The target was a transcriptional regulator of the TetR family.

Target sequence: MSPRQGLDRGALLDAAIQIVDSDGFEALTLAALAKRLDVRSPSLYNHISGLPGLRQELALMSVQQLGLAVNEATADRTGDEAIQAIAAAYIGFVRQHPGLYEASYHAPDLNEPQLAACKTALLDMLLHTLQPYPLTEAQALHAVRGLRSLCHGFASIEAQGGFGMDFSPDDSLRLTVSAFLHGLRHLSEDI

Starting minibinder sequence: SEELIRQIEETYAKIQVLEDRFFAKYAAGRKEDDDEMDSLVEQLDVLQIKKEKLVAELREVEANQ

All structures and binding effects described here came from computation, and none was measured.

## Variant 1: Asp45 to Asn

Asp45 to Asn was examined in the binder's second helix, and predicted binding was greatly diminished. In the starting design, Asp45 lay against target Thr29 and Leu30 and hydrogen-bonded to the backbone of Leu30 and Ala31. With Asn, the binder could not be placed reliably. The two side chains are similar in size, which suggested that these backbone amides needed a charged carboxylate, in which both oxygens can accept hydrogen bonds.

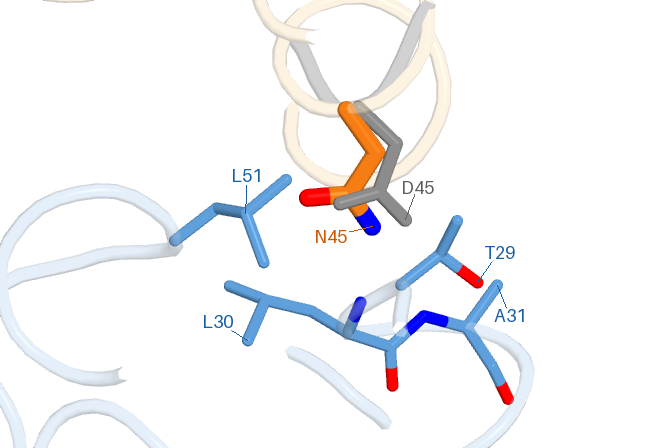
Binder Asp45 to Asn, overlaid on the earlier pose, with the old side chain in gray, the new one in orange, and target Thr29, Leu30, Ala31 and Leu51 in blue. Dashes in these pictures mark polar contacts in a single prediction; the discussion ignores those that don't recur across predictions.

## Variant 2: Glu52 to Ala

The Glu52 to Ala variant, altered in the second helix, was built from the starting design and was predicted to be much the stronger binder. Glu52 had formed a salt bridge with target Arg55 and a hydrogen bond with His106, whereas Ala only grazed Arg55. Elsewhere, binder Asp38 gained hydrogen bonds to target Ser41, and packing against target Pro42 passed from binder Asp38 and Val41 to Tyr26.

The lost polar contacts did not explain the gain, although a smaller side chain may have let the helix settle more favorably. This variant became the running best.

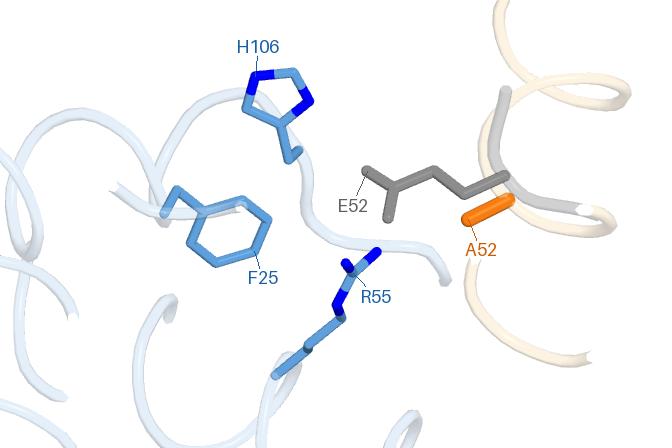
Binder Glu52 to Ala, with target Phe25, Arg55 and His106.

## Variant 3: Tyr12 to Gln

Against the target, the Tyr12 to Gln variant was predicted to perform about on par with the running best. Neither side chain at this first-helix position made a lasting target contact, consistent with the neutral result, although contacts elsewhere shifted around target Arg40, Ser41 and Pro42. The running best was unchanged.

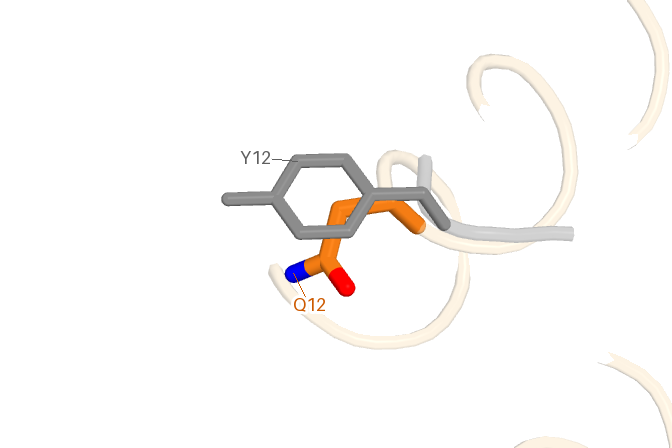
Binder Tyr12 to Gln, with no target residue near enough to draw.

## Variant 4: Tyr26 to Gln and Asp35 to Asn

After Tyr26 to Gln and Asp35 to Asn, the computed affinity was far lower. Tyr26, in the first helix, had rested on target Pro42 and Tyr45 and hydrogen-bonded to Asn46 and the neighboring backbone. Gln only brushed Tyr45 and Asn46. In the second helix, Asn35 kept a marginal contact with target Arg40 where Asp had formed a salt bridge. Loss of the ring, the charge or both could have been responsible, and neither substitution was kept.

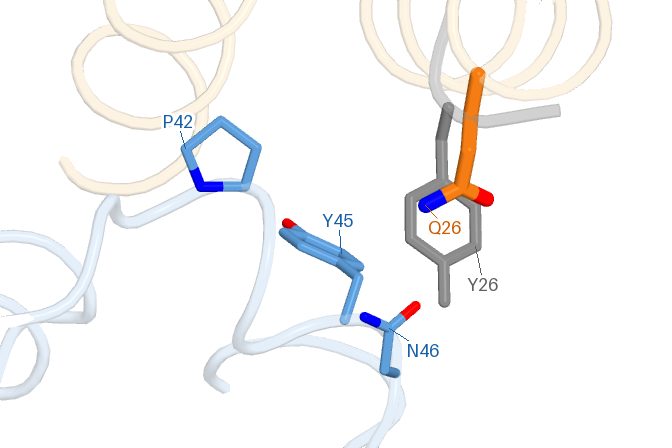
Binder Tyr26 to Gln, with target Pro42, Tyr45 and Asn46.

## Variant 5: Asp45 to Asn

Asp45 to Asn, now in the Ala52 background, was predicted to render the binder far less potent than the running best. Again, no dependable complex emerged without the carboxylate that had bonded to the backbone of target Leu30 and Ala31. The benefit of binder Ala52 evidently could not compensate, and Asp45 was retained.

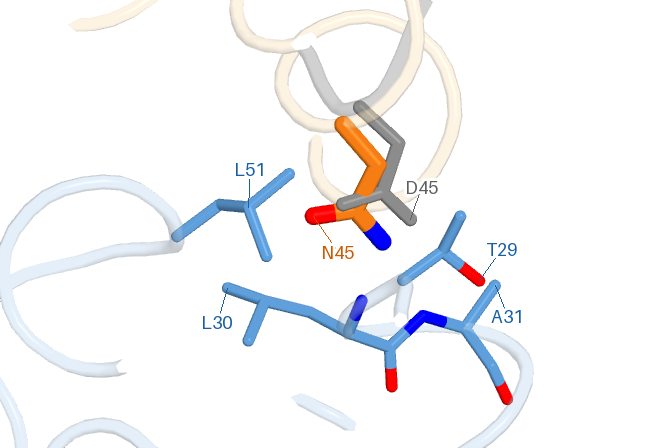
Binder Asp45 to Asn, overlaid on the earlier pose, with target Thr29, Leu30, Ala31 and Leu51.

## Variant 6: Phe22 to Tyr and Asp45 to Thr

Phe22 to Tyr and Asp45 to Thr were examined together, and modelled binding was sharply diminished. Phe22, in the first helix, had leaned on target Tyr45, but the variant's placement was too uncertain to assign new contacts. Neutral, branched Thr probably could not reproduce the hydrogen bonds from Asp45 to the target backbone, though a cost from the added hydroxyl at position 22 could not be excluded. Both were discarded.

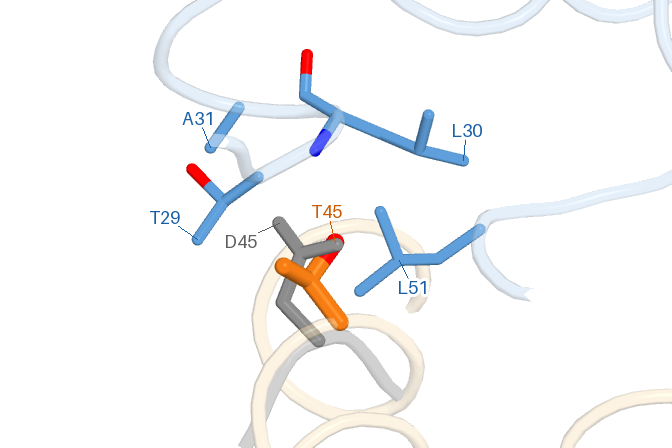
Binder Asp45 to Thr, overlaid on the earlier pose, with target Thr29, Leu30, Ala31 and Leu51.

## Variant 7: Phe23 to Leu and Ile49 to Trp

A variant carrying Phe23 to Leu and Ile49 to Trp was built from the running best and was predicted to be much the weaker binder. In the first helix, Leu23 lost the contact that Phe had made with target Tyr45. In the second, Ile49 had touched only target Leu51, while Trp also reached Phe25, Glu26 and Arg55 and hydrogen-bonded to the Leu28 backbone. The lost aromatic packing may have outweighed these additions, or the bulky indole may have fitted poorly. Neither was carried forward.

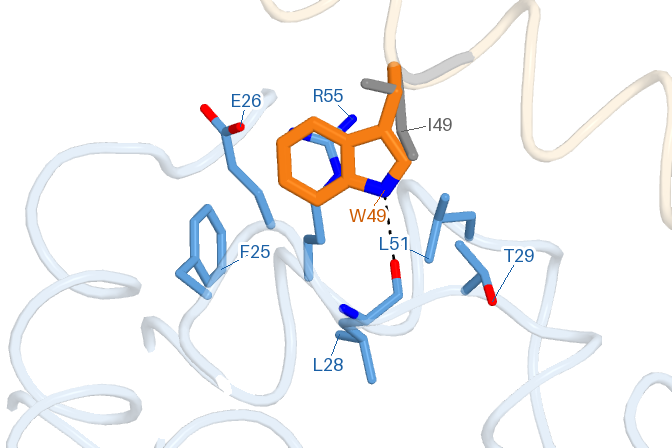
Binder Ile49 to Trp, with target Phe25, Glu26, Leu28, Thr29, Leu51 and Arg55.

## Variant 8: Asp45 to Phe

The Asp45 to Phe variant was predicted to perform far worse than the running best and was set aside. No trustworthy binding arrangement was found. A phenyl ring cannot replace the hydrogen bonds that Asp accepted from target Leu30 and Ala31, and it may also have been too large for the space beside Thr29.

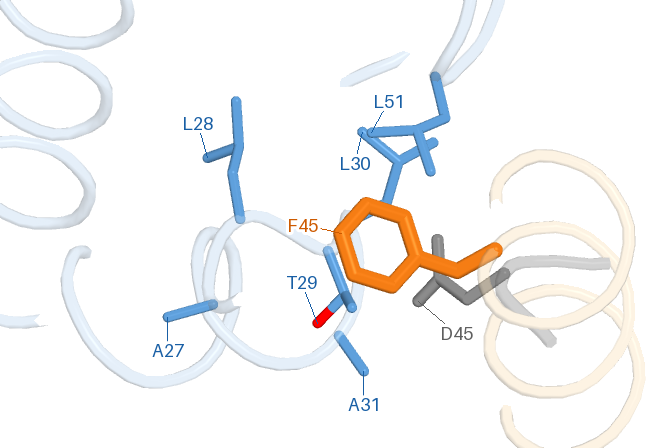
Binder Asp45 to Phe, overlaid on the earlier pose, with target Ala27 through Ala31 and Leu51.

## Variant 9: Asp45 to Leu and Ala52 to Leu

After Asp45 to Leu and Ala52 to Leu, the expected affinity was much lower, and the binder's position was unresolved. Leu resembles Asp in shape but offers the backbone of target Leu30 and Ala31 no polar partner, a plausible cause. The effect of enlarging binder Ala52 beside target Arg55 could not be separated. Neither substitution was retained.

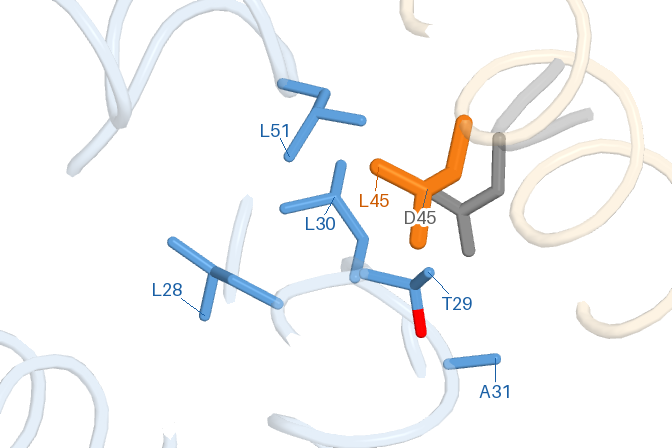
Binder Asp45 to Leu, overlaid on the earlier pose, with target Leu28 through Ala31 and Leu51.

## Variant 10: Tyr12 to Gln and Asp34 to Leu

Tyr12 to Gln with Asp34 to Leu was predicted to render the binder more potent than the running best. Asp34, in the second helix, had only skimmed target Arg40 and Pro42, whereas Leu packed against Arg40, perhaps along its aliphatic stem. Binder Arg59 also gained contact with target Leu110. Gln12 still had no stable target contact and had been neutral alone in variant 3, so the gain most likely came from Leu34. Both substitutions entered the running best.

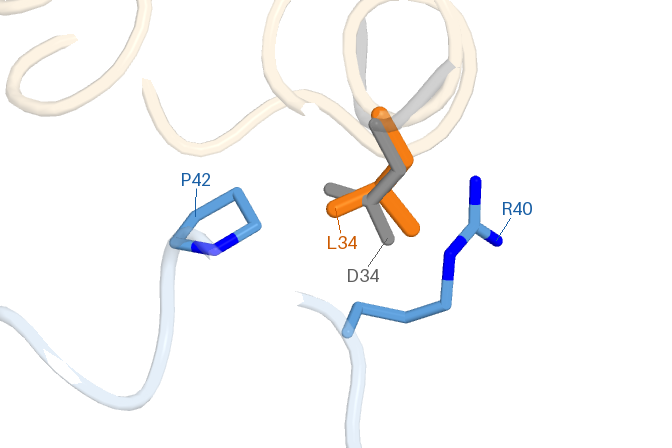
Binder Asp34 to Leu, with target Arg40 and Pro42.

## Variant 11: Arg59 to Leu

Arg59 to Leu was examined near the end of the second helix, and predicted binding was essentially unaffected. Arg59 had reached a target loop, hydrogen-bonding to the Pro108 backbone and lying against Leu110. Leu kept neither contact, suggesting that they contributed little on balance. Arg59 stayed in place.

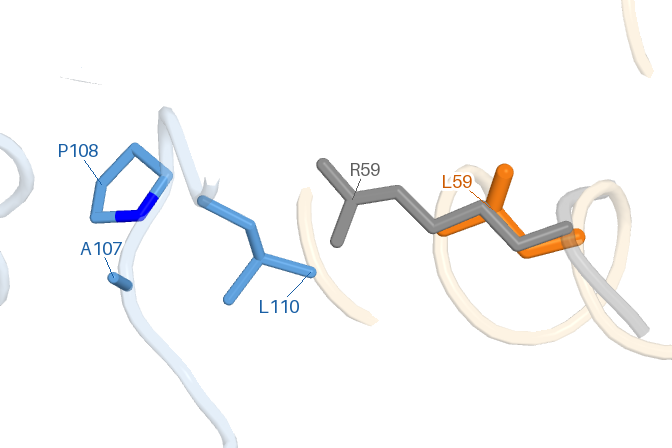
Binder Arg59 to Leu, with target Ala107, Pro108 and Leu110.

## Variant 12: Leu34 to Phe and Asp45 to Tyr

The variant combining Leu34 to Phe and Asp45 to Tyr was computed to be a far weaker binder than the running best. It gave no reliable complex, so whether Phe34 preserved the packing of Leu against target Arg40 was unknown. Exchanging the carboxylate beside target Leu30 and Ala31 for a large ring was the likelier cause, by analogy with variant 8. Both were dropped.

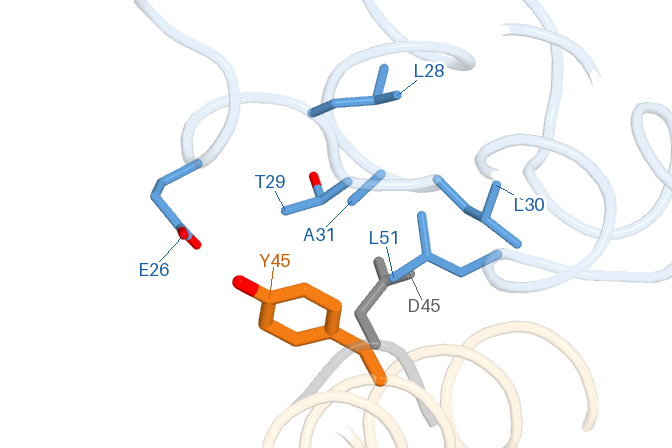
Binder Asp45 to Tyr, with target Glu26, Leu28 through Ala31 and Leu51.

## Variant 13: Phe23 to Tyr and Lys53 to Arg

The variant with Phe23 to Tyr and Lys53 to Arg performed roughly on par with the running best in the predictions. Tyr23 preserved the aromatic contact with target Tyr45, and binder Tyr26 gained a hydrogen bond to that residue's backbone. In the second helix, Arg53 formed a salt bridge with target Glu26, which Lys had scarcely reached. The cost of displacing water may have offset these new polar contacts. The pair was not adopted.

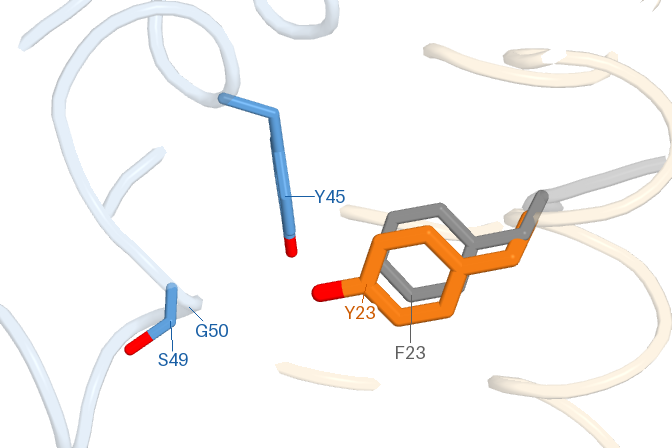
Binder Phe23 to Tyr, with target Tyr45, Ser49 and Gly50.

## Variant 14: Asp35 to Gly and Asp38 to Phe

After Asp35 to Gly and Asp38 to Phe, the modelled affinity was far lower, with no well-defined binding mode. Both second-helix aspartates had formed salt bridges with target Arg40, and Asp38 had also hydrogen-bonded to the side chain and backbone of target Ser41. Removing this network probably mattered, although Gly could also have loosened the helix and Phe could have crowded the site. Both aspartates were retained.

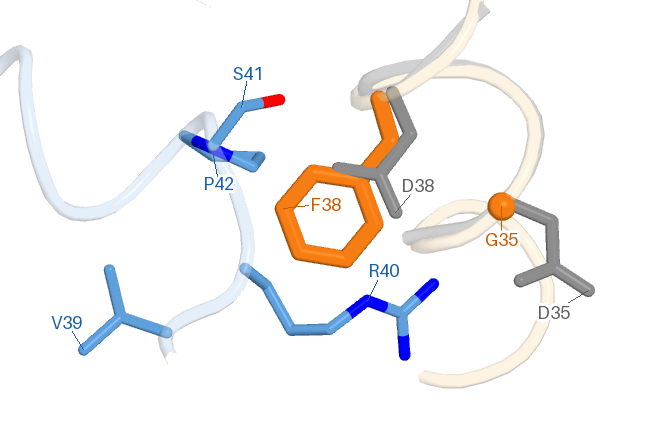
Binder Asp38 to Phe and Asp35 to Gly, overlaid on the earlier pose, with target Val39, Arg40, Ser41 and Pro42.

## Variant 15: Phe22 to Tyr and Asp45 to Lys

Phe22 to Tyr with Asp45 to Lys was predicted to render the binder much less potent, and its placement was uncertain. Phe22 had contacted target Pro42 and Tyr45. Lys45 reversed the charge facing the backbone amides of target Leu30 and Ala31, presumably a poor match. As in variant 6, the effect of Tyr22 was not isolated, and the running best stood.

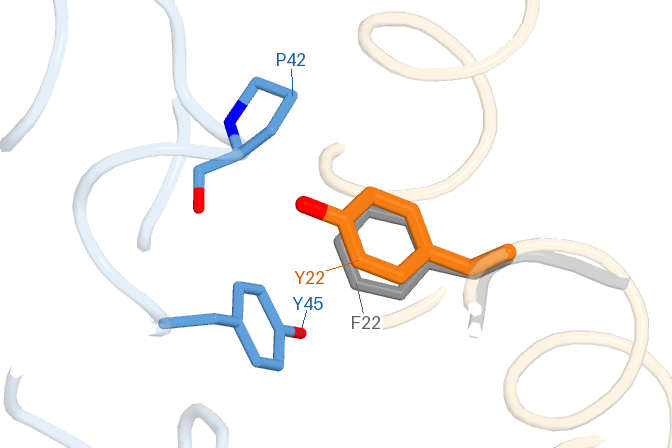
Binder Phe22 to Tyr, overlaid on the earlier pose, with target Pro42 and Tyr45.

## Variant 16: Tyr26 to His

Tyr26 to His was examined, and computed binding was about unchanged. Tyr had packed against target Pro42 and Tyr45 and hydrogen-bonded to Asn46. His engaged only Pro42, through packing and a backbone hydrogen bond. A smaller polar ring thus appeared sufficient, but the running best kept Tyr26.

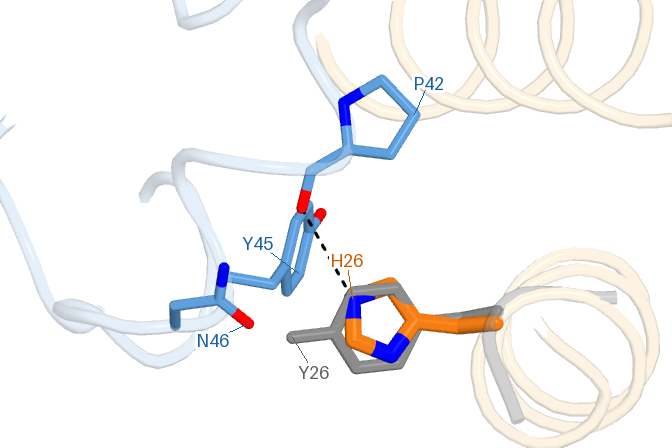
Binder Tyr26 to His, with target Pro42, Tyr45 and Asn46.

## Final design and target preferences

The overall best was variant 10, carrying Tyr12 to Gln, Asp34 to Leu and Glu52 to Ala. It was predicted to bind far better than the starting design, with a confidently modelled interface.

Final sequence: SEELIRQIEETQAKIQVLEDRFFAKYAAGRKEDLDEMDSLVEQLDVLQIKKAKLVAELREVEANQ

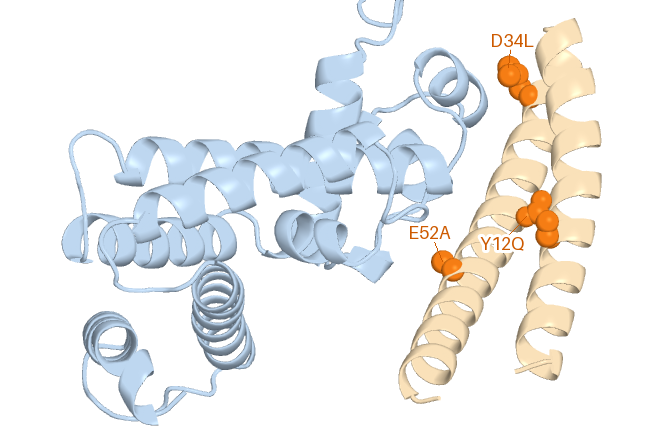
The final complex, with the target in pale blue, the binder in pale orange, and side chains differing from the start as orange spheres.

The predictions most consistently favored Asp at binder position 45, facing the backbone of target Leu30 and Ala31. They also favored Asp35 and Asp38 around target Arg40 and Ser41, although these were changed only in paired substitutions, and Leu over Asp at position 34. Aromatic binder residues 22, 23 and 26 covered the target's Pro42 and Tyr45 patch, where Tyr23 and His26 appeared tolerated. Binder Met37, Val41, Gln48 and Ile49 supplied further packing. Small Ala was preferred to Glu at position 52, while the changes at 12 and 59 mattered little.

The predictions argued against replacing Asp45, even with Asn, and, less conclusively, against removing the acids near target Arg40, losing the rings at binder positions 23 and 26, or placing Trp at 49.